User: The target is the divalent-cation tolerance protein CutA from an Acidobacteriota bacterium.

Target sequence: MTDNASDKKIVFTTSGTKEEAEDIAWALVERKLAACVNIVALTSIFRWKNEIESSPEFLLIIKTTAAAFERVRDAIKELNSYEMPECIQLPIEAGSEVYLKWIAESVE

Starting nanobody, numbered sequentially along the chain: QVQLVESGGALVQPGGSLRLSCAASGFLSDALLIRWYRQAPGKEREWVAGMNLRIDRISYEDSVKGRFTISRDDARNTVYLQMNSLKPEDTAVYYCNVYTDRAYWGQGTQVTVSS

Predicted structure:
Amino acid sequence: MTDNASDKKIVFTTSGTKEEAEDIAWALVERKLAACVNIVALTSIFRWKNEIESSPEFLLIIKTTAAAFERVRDAIKELNSYEMPECIQLPIEAGSEVYLKWIAESVE
Amino acid sequence: QVQLVESGGALVQPGGSLRLSCAASGFLSDALLIRWYRQAPGKEREWVAGMNLRIDRISYEDSVKGRFTISRDDARNTVYLQMNSLKPEDTAVYYCNVYTDRAYWGQGTQVTVSS
Repeated sequence: MTDNASDKKIVFTTSGTKEEAEDIAWALVERKLAACVNIVALTSIFRWKNEIESSPEFLLIIKTTAAAFERVRDAIKELNSYEMPECIQLPIEAGSEVYLKWIAESVE
Repeated sequence: QVQLVESGGALVQPGGSLRLSCAASGFLSDALLIRWYRQAPGKEREWVAGMNLRIDRISYEDSVKGRFTISRDDARNTVYLQMNSLKPEDTAVYYCNVYTDRAYWGQGTQVTVSS
């Protein structure tokens, strides 16, 4: 298996509560769909029905592989209470070889 | 494969109590999460309470904490949501959810809190 950064990905999703975010993270790691999930409290500011709203939320930063992305996306849809949860993938341009290898070994 | 059927929804006065039941058919032995959600008309479905079965954690959304209690009866393959001190804001369709490697949902039970 290659330890190249190009086959590892970061996926973002957002949850409205810390408890749900933690449950999503536990399920993704338990199912070996992610090596690690960081959870970050944040404030979201967005336009909704012509009003600008502010809401506390929790960002999940999911370390996974390109091969697992579709299964991660599908799991997020089933785990997140939002009907259309955020699910975006970012490339990893570079990383330490040991860490990238650990991601690959921890997923599927 | 799991099928879930919720029951116990009713019309109650503010301050009243209800116990919702979620009867599961099929195996719950592979479940990772057991959750209750609710959805008011025109709103997104919101998480209300959950059990993380891998770490034996029970948790509640802030607005129901102290009023609602999630539990289960493994012998009857049933999950419960005891709802006390009900408020008009609790009016919604309540859904039981079980996650294994996929989510299973019931059809929902209507709870209405009104004078």

Model: All structures and binding outcomes here are computational predictions, and none comes from an assay.

User: Is it true that Y99->R would leave predicted binding unaffected?

Model: No, predicted binding drops sharply. The binder's Y99, in CDR3, packs against the target's A27, R31 and L79 and hydrogen-bonds to R31. With arginine, no reliable binding pose emerges. A likely reason is that a ring suited to nonpolar packing gives way to a positive charge beside the target's own arginine.

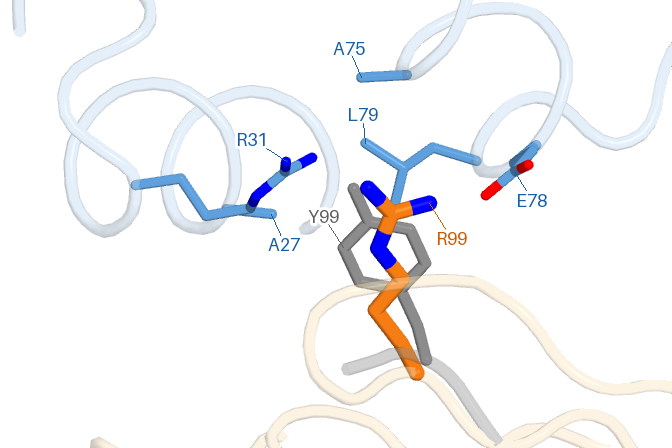
Y99->R overlaid on the parent's pose near the target's A27, R31 and L79, with the old side chain gray, the new one orange and target residues blue. In every panel, a dashed line is a polar contact in that particular model; the description keeps to bonds found in a majority of the models.

User: Is predicted binding lower or higher after L33->F + I55->R + Y99->F + R102->S?

Model: Much lower, and the binder cannot be placed with confidence. In the parent sequence, L33 in CDR1 rests on the target's D23, I55 in CDR2 rests on its W26, and R102 in CDR3 only grazes its E78. Phenylalanine adds bulk at 33 and removes the hydroxyl at 99, but no single substitution can be blamed.

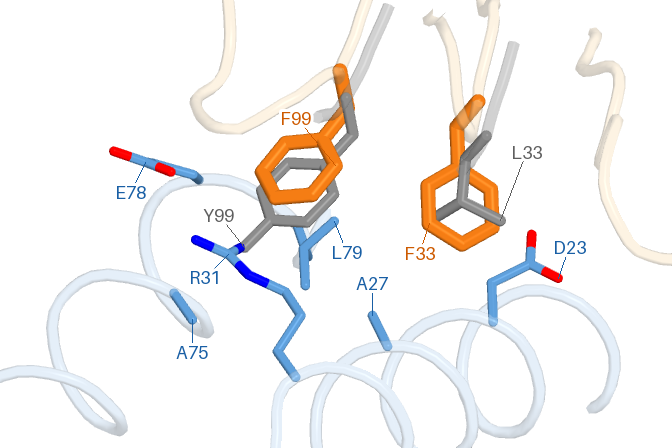
Y99->F and L33->F near the target's D23, A27, R31 and L79.

User: After L32->G + L33->F + R35->K + T100->S, how well is the binder expected to bind?

Model: Probably far less well, with no dependable pose. Glycine removes the CDR1 side chain that covers the target's A27, E30 and R31. Lysine keeps the charge at 35 but may not reproduce arginine's hydrogen bonds to the backbone of the target's E78 and L79. Either could matter, as could the other two changes.

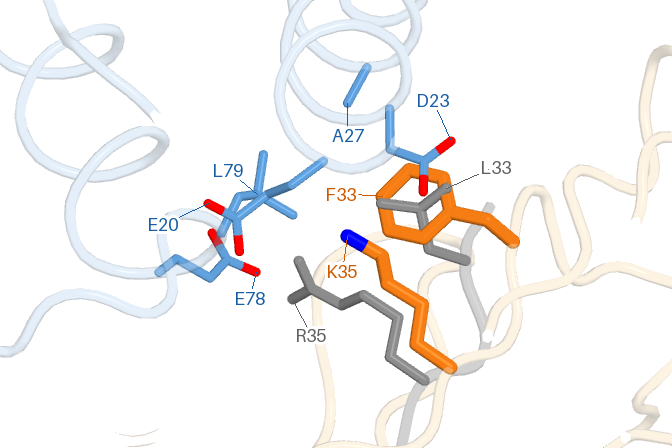
R35->K and L33->F near the target's D23, E78 and L79.

User: Is the S59->K mutant predicted to bind more strongly?

Model: Yes, it appears to bind more strongly. The binder's S59, in CDR2, simply packs on the target's E19. Lysine keeps that contact, hydrogen-bonds to the E19 backbone and forms salt bridges with the target's E22 and D23. A long, positive side chain seems well matched to this acidic stretch of helix.

Other contacts shift too. The binder's W47 gains a hydrogen bond to the target's D23, its R45 gains a backbone hydrogen bond to the target's S81, and its N52 replaces I55 against the target's W26. The binder's R57 loses its salt bridge to the target's E22. This mutant becomes the parent sequence.

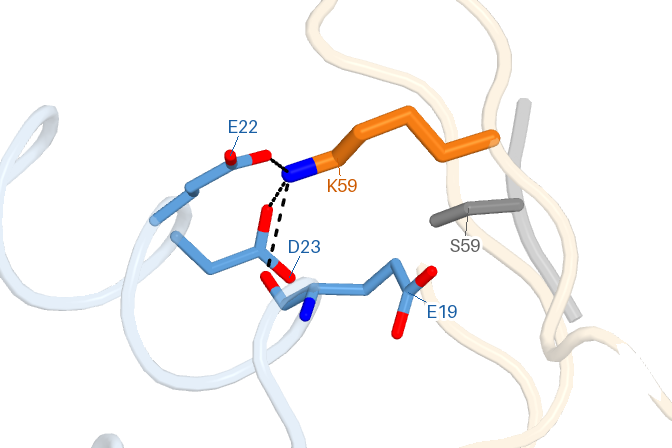
S59->K beside the target's E19, E22 and D23.

User: Would N52->Q + R54->Y + Y99->F + D101->S leave predicted binding unchanged?

Model: No, it falls steeply, and the modelled complex is uncertain. The binder's N52 and R54 both lie against the target's W26 in the parent sequence, so that contact is altered twice. The binder also loses the Y99 hydroxyl, presumably its link to the target's R31. These effects cannot be separated.

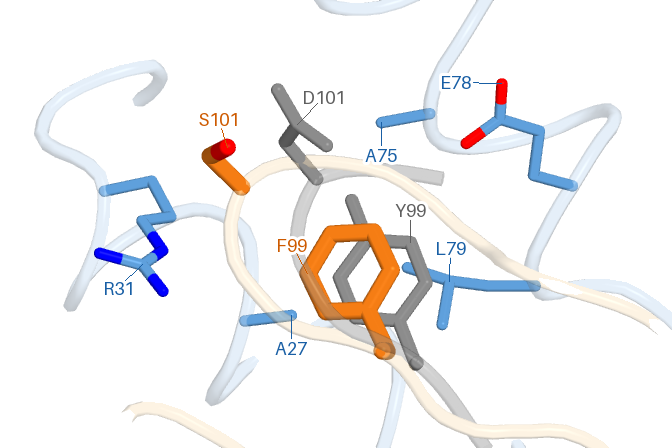
Y99->F and D101->S near the target's A27, R31, E78 and L79.

User: Does R54->H + Y99->E + T100->L + A103->I make predicted binding lower or higher?

Model: Far lower, with no trustworthy pose. Glutamate at 99 could in principle pair with the target's R31, but it gives up the ring and sits near the target's acidic E78. Isoleucine may also crowd the spot where the binder's A103 makes a backbone hydrogen bond to that glutamate. Neither idea is tested alone.

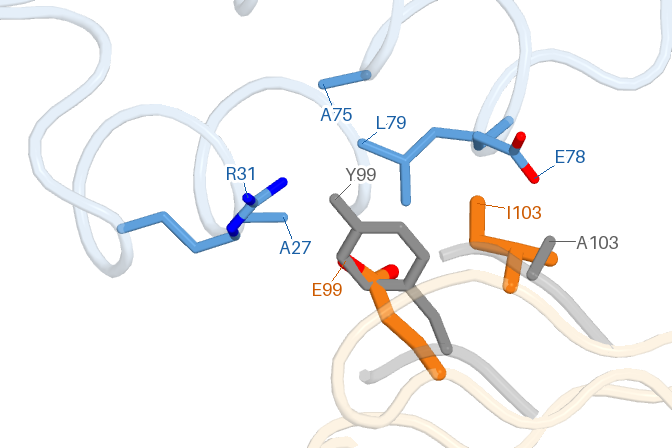
Y99->E and A103->I overlaid on the parent's pose near the target's R31, E78 and L79.

User: How well is the binder expected to bind after D101->R?

Model: Probably much less well, and no convincing pose is found. The binder's D101, in CDR3, only brushes the target's R31, so lost contact explains little. Putting a large positive side chain near that arginine may cause repulsion or disturb the loop.

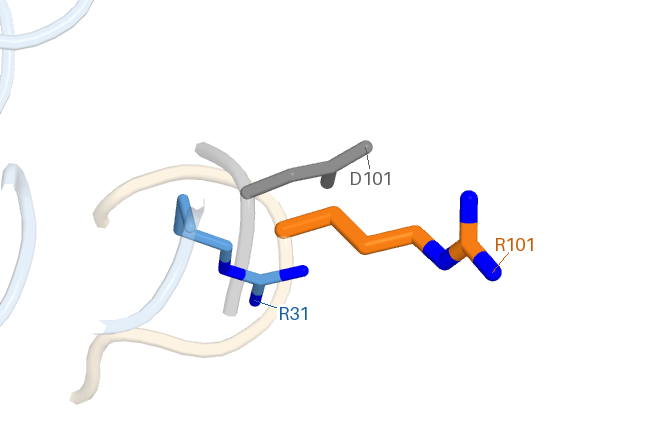
D101->R near the target's R31.

User: Is R35->M + Y99->R + D101->Q + A103->H predicted to strengthen binding?

Model: No, it appears to bind far more weakly, without a credible pose. Methionine cannot make the salt bridge that the binder's R35 now forms with the target's D23. The mutant also contains Y99->R, which is damaging alone in the starting sequence, so it says little about the other substitutions.

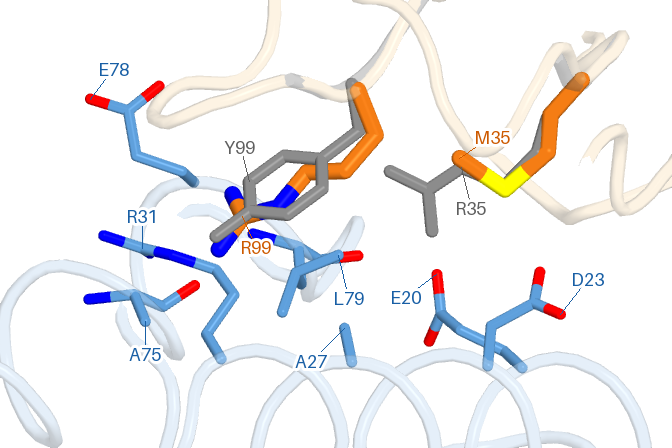
Y99->R and R35->M overlaid on the parent's pose near the target's D23, R31 and L79.

User: Is it true that L32->I + K59->S + T100->V + R102->S would leave predicted binding unaffected?

Model: No, predicted binding drops. Serine at 59 hardly reaches the target's E19, and that position's hydrogen bond and salt bridges disappear. Isoleucine at 32 packs on the target's A27 and E30 instead of E30 and R31, while positions 100 and 102 stay marginal. Elsewhere, the binder's Y37 loses its hydrogen bond to the target's E20. Losing the lysine plausibly contributes, given its earlier benefit, but it is one change among four.

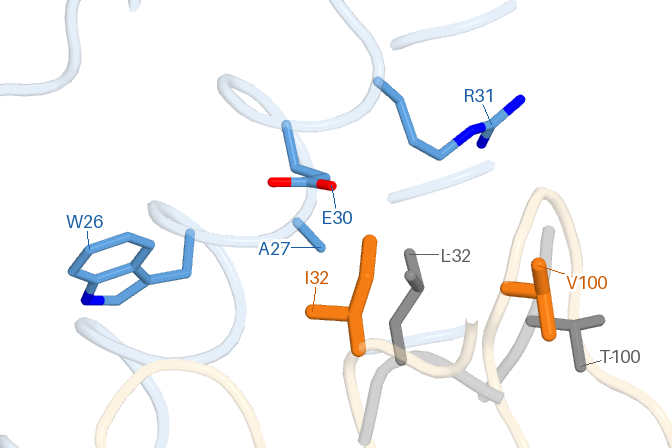
L32->I and T100->V near the target's A27, E30 and R31.

User: Is predicted binding lower or higher with L33->H + R54->Q + I55->D + R102->H?

Model: Much lower, and the binder's placement is unreliable. Histidine replaces the leucine resting on the target's D23, and glutamine replaces an arginine lying on the target's W26. Together the changes remove two positive charges and add a negative one, which may suit this largely acidic surface poorly.

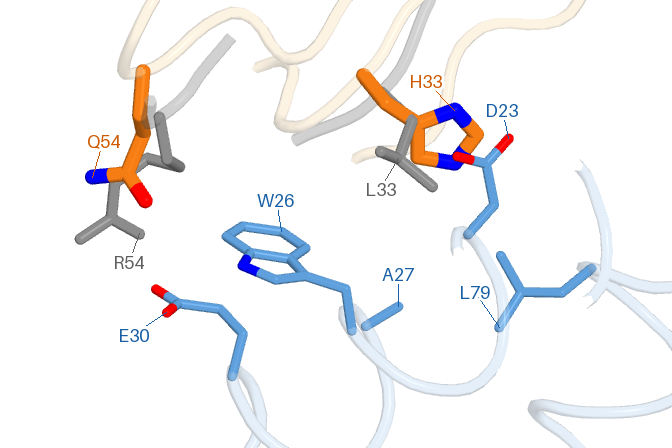
L33->H and R54->Q overlaid on the parent's pose near the target's D23, W26 and E30.

User: After L33->Y, how well is the binder expected to bind?

Model: Probably far less well, with no pose that can be trusted. The binder's L33 sits against the helix at the target's D23, and tyrosine may be too large for that space. This single substitution suggests that rings at 33 could also be hurting the earlier combinations.

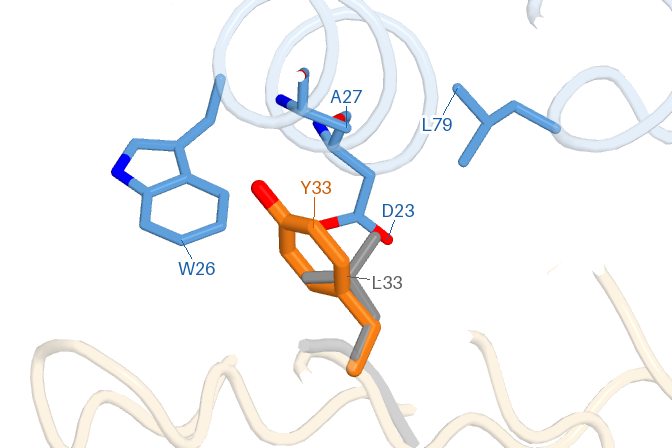
L33->Y overlaid on the parent's pose near the target's D23, W26 and A27.

User: Is the L32->F + L33->F + N52->S + D101->N mutant predicted to bind more strongly?

Model: No, it appears to bind much more weakly, and no clear pose emerges. Two rings replace the leucines that meet the target's D23, E30 and R31, while serine shortens a side chain touching the target's W26. Crowding in CDR1 is plausible, though not isolated.

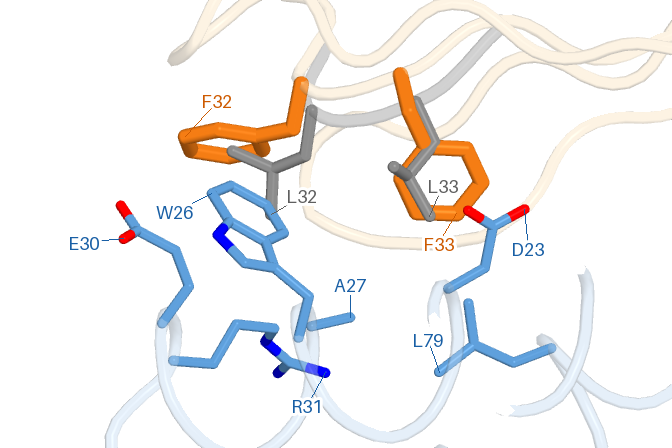
L33->F and L32->F overlaid on the parent's pose near the target's D23, E30 and R31.

User: Would R35->L leave predicted binding as it is?

Model: No, it drops sharply, leaving the pose uncertain. The binder's R35 forms a salt bridge with the target's D23, hydrogen-bonds to the backbone of the target's L79 and packs on that residue. Leucine can offer only packing. Since the lysine and methionine mutants also fare badly, albeit with other changes, arginine's reach and hydrogen bonding both seem useful.

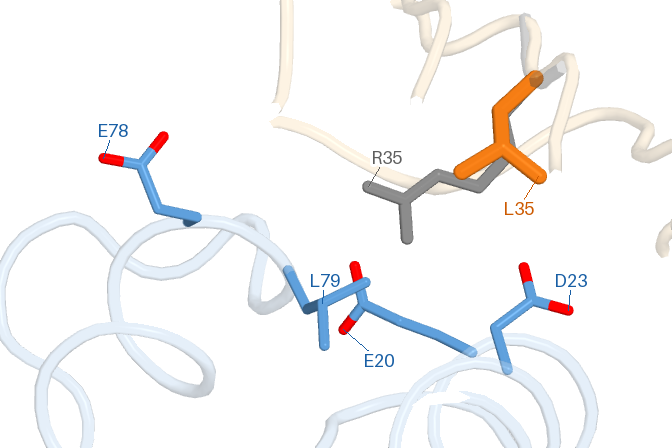
R35->L overlaid on the parent's pose near the target's D23, E78 and L79.

User: Is predicted binding lower or higher after T100->V?

Model: Much lower. Both threonine and valine at this CDR3 position just skim the target's R31. Elsewhere, the binder's N52 and R54 leave the target's W26, I55 moves onto it, and W47 stops packing on the target's E20. These contacts do not explain so large a drop. The threonine hydroxyl may help shape the loop, although the earlier combination containing T100->V suffers less.

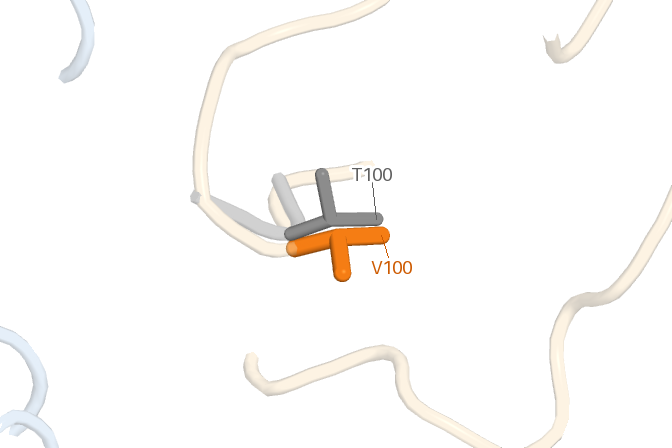
T100->V, with no target residue close enough to be drawn.

User: How well is the binder expected to bind with L33->I + R54->K + Y99->L + R102->K?

Model: Probably much less well, with no reliable complex. Leucine at 99 lacks both the ring and the hydroxyl facing the target's R31, and isoleucine changes the shape presented to the target's D23. The two lysines preserve charge and look milder, but this mutant cannot separate their effects.

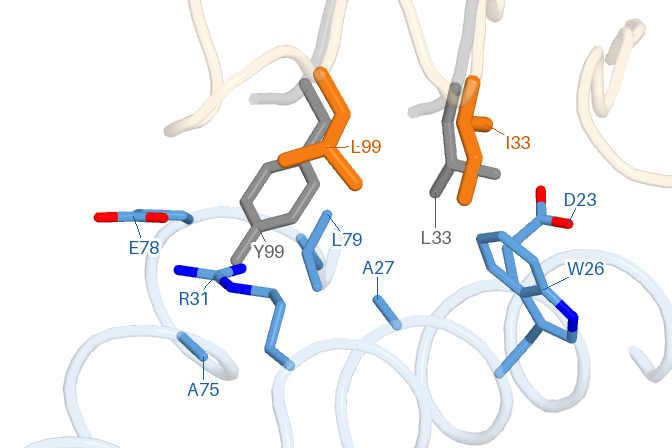
Y99->L and L33->I near the target's D23, A27, R31 and L79.

User: Is R54->K + K59->R + D101->T + R102->K predicted to strengthen binding?

Model: Yes, it appears to bind more strongly. The binder's K54 stays on the target's W26 and adds a salt bridge to E30. Arginine at 59 keeps the lysine's contacts with the target's E19, E22 and D23. The binder's T101 and K102 pack on the target's R31 and E78, respectively, which their predecessors only graze.

In exchange, the binder's L32 leaves the target's E30, R35 stops packing on the target's L79, and R45 loses its hydrogen bond to the target's S81. No substitution earns the credit alone, though the result points toward positions 33 and 99 as the previous mutant's trouble. All four carry forward into the new parent sequence.

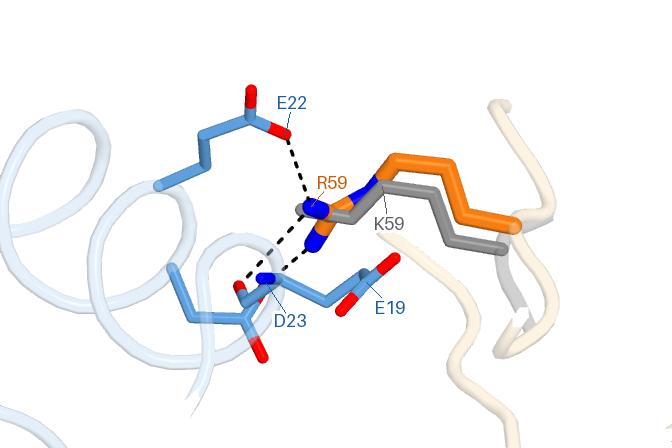
K59->R beside the target's E19, E22 and D23.

User: Is it true that L33->P would leave predicted binding unaffected?

Model: No, predicted binding falls steeply. The binder's L33 now packs on the target's D23 and W26. Proline makes no consistent target contact, and the binder adopts a different pose. Losing the leucine's reach and constraining the CDR1 backbone may both contribute.

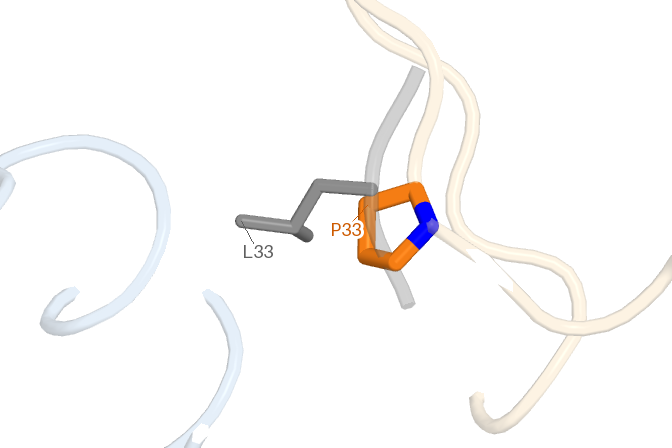
L33->P with the parent overlaid on the mutant's pose and no target residue close enough to be drawn.

User: Which design comes out best, and what does this target want from a binder?

Model: The best carries R54->K + S59->R + D101->T + R102->K relative to the start. It is predicted to bind far better, with a confidently modelled interface.

Final sequence: QVQLVESGGALVQPGGSLRLSCAASGFLSDALLIRWYRQAPGKEREWVAGMNLKIDRIRYEDSVKGRFTISRDDARNTVYLQMNSLKPEDTAVYYCNVYTTKAYWGQGTQVTVSS

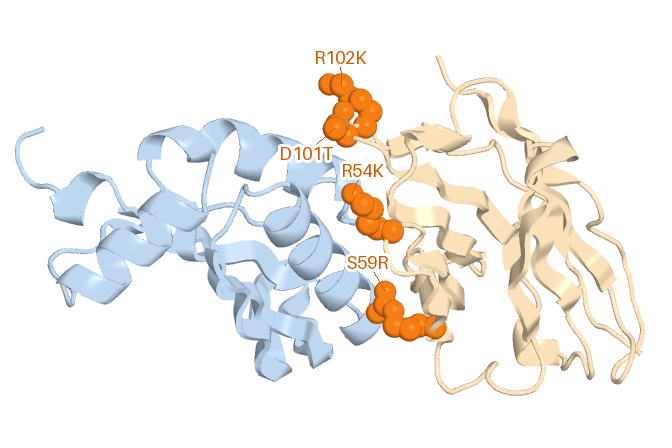
The final complex, with the target pale blue, the binder pale orange and side chains that differ from the start as orange spheres.

The predictions favor positive side chains facing the target's acidic helix: lysine or arginine at binder position 59 for E22 and D23, and arginine at 35 for D23 and the L79 backbone. Lysine at 54 also fits, lying beside the binder's N52 on the target's W26 and reaching E30, though its benefit is not isolated.

They also favor keeping leucine at 33 against the target's D23 and W26, and tyrosine at 99 against its R31, E78 and L79. Supporting contacts come from the binder's framework Y37 and W47 around the target's E19 and E20, from L32 and T101 on the target's R31, and from K102 and A103 on its E78.

The changes to avoid, by these predictions, are arginine at 99 or 101 near the target's R31, a bulky ring or proline at 33, and a nonpolar replacement at 35. Threonine is also worth keeping at 100, where even a similarly sized substitution is costly despite almost no contact with the target.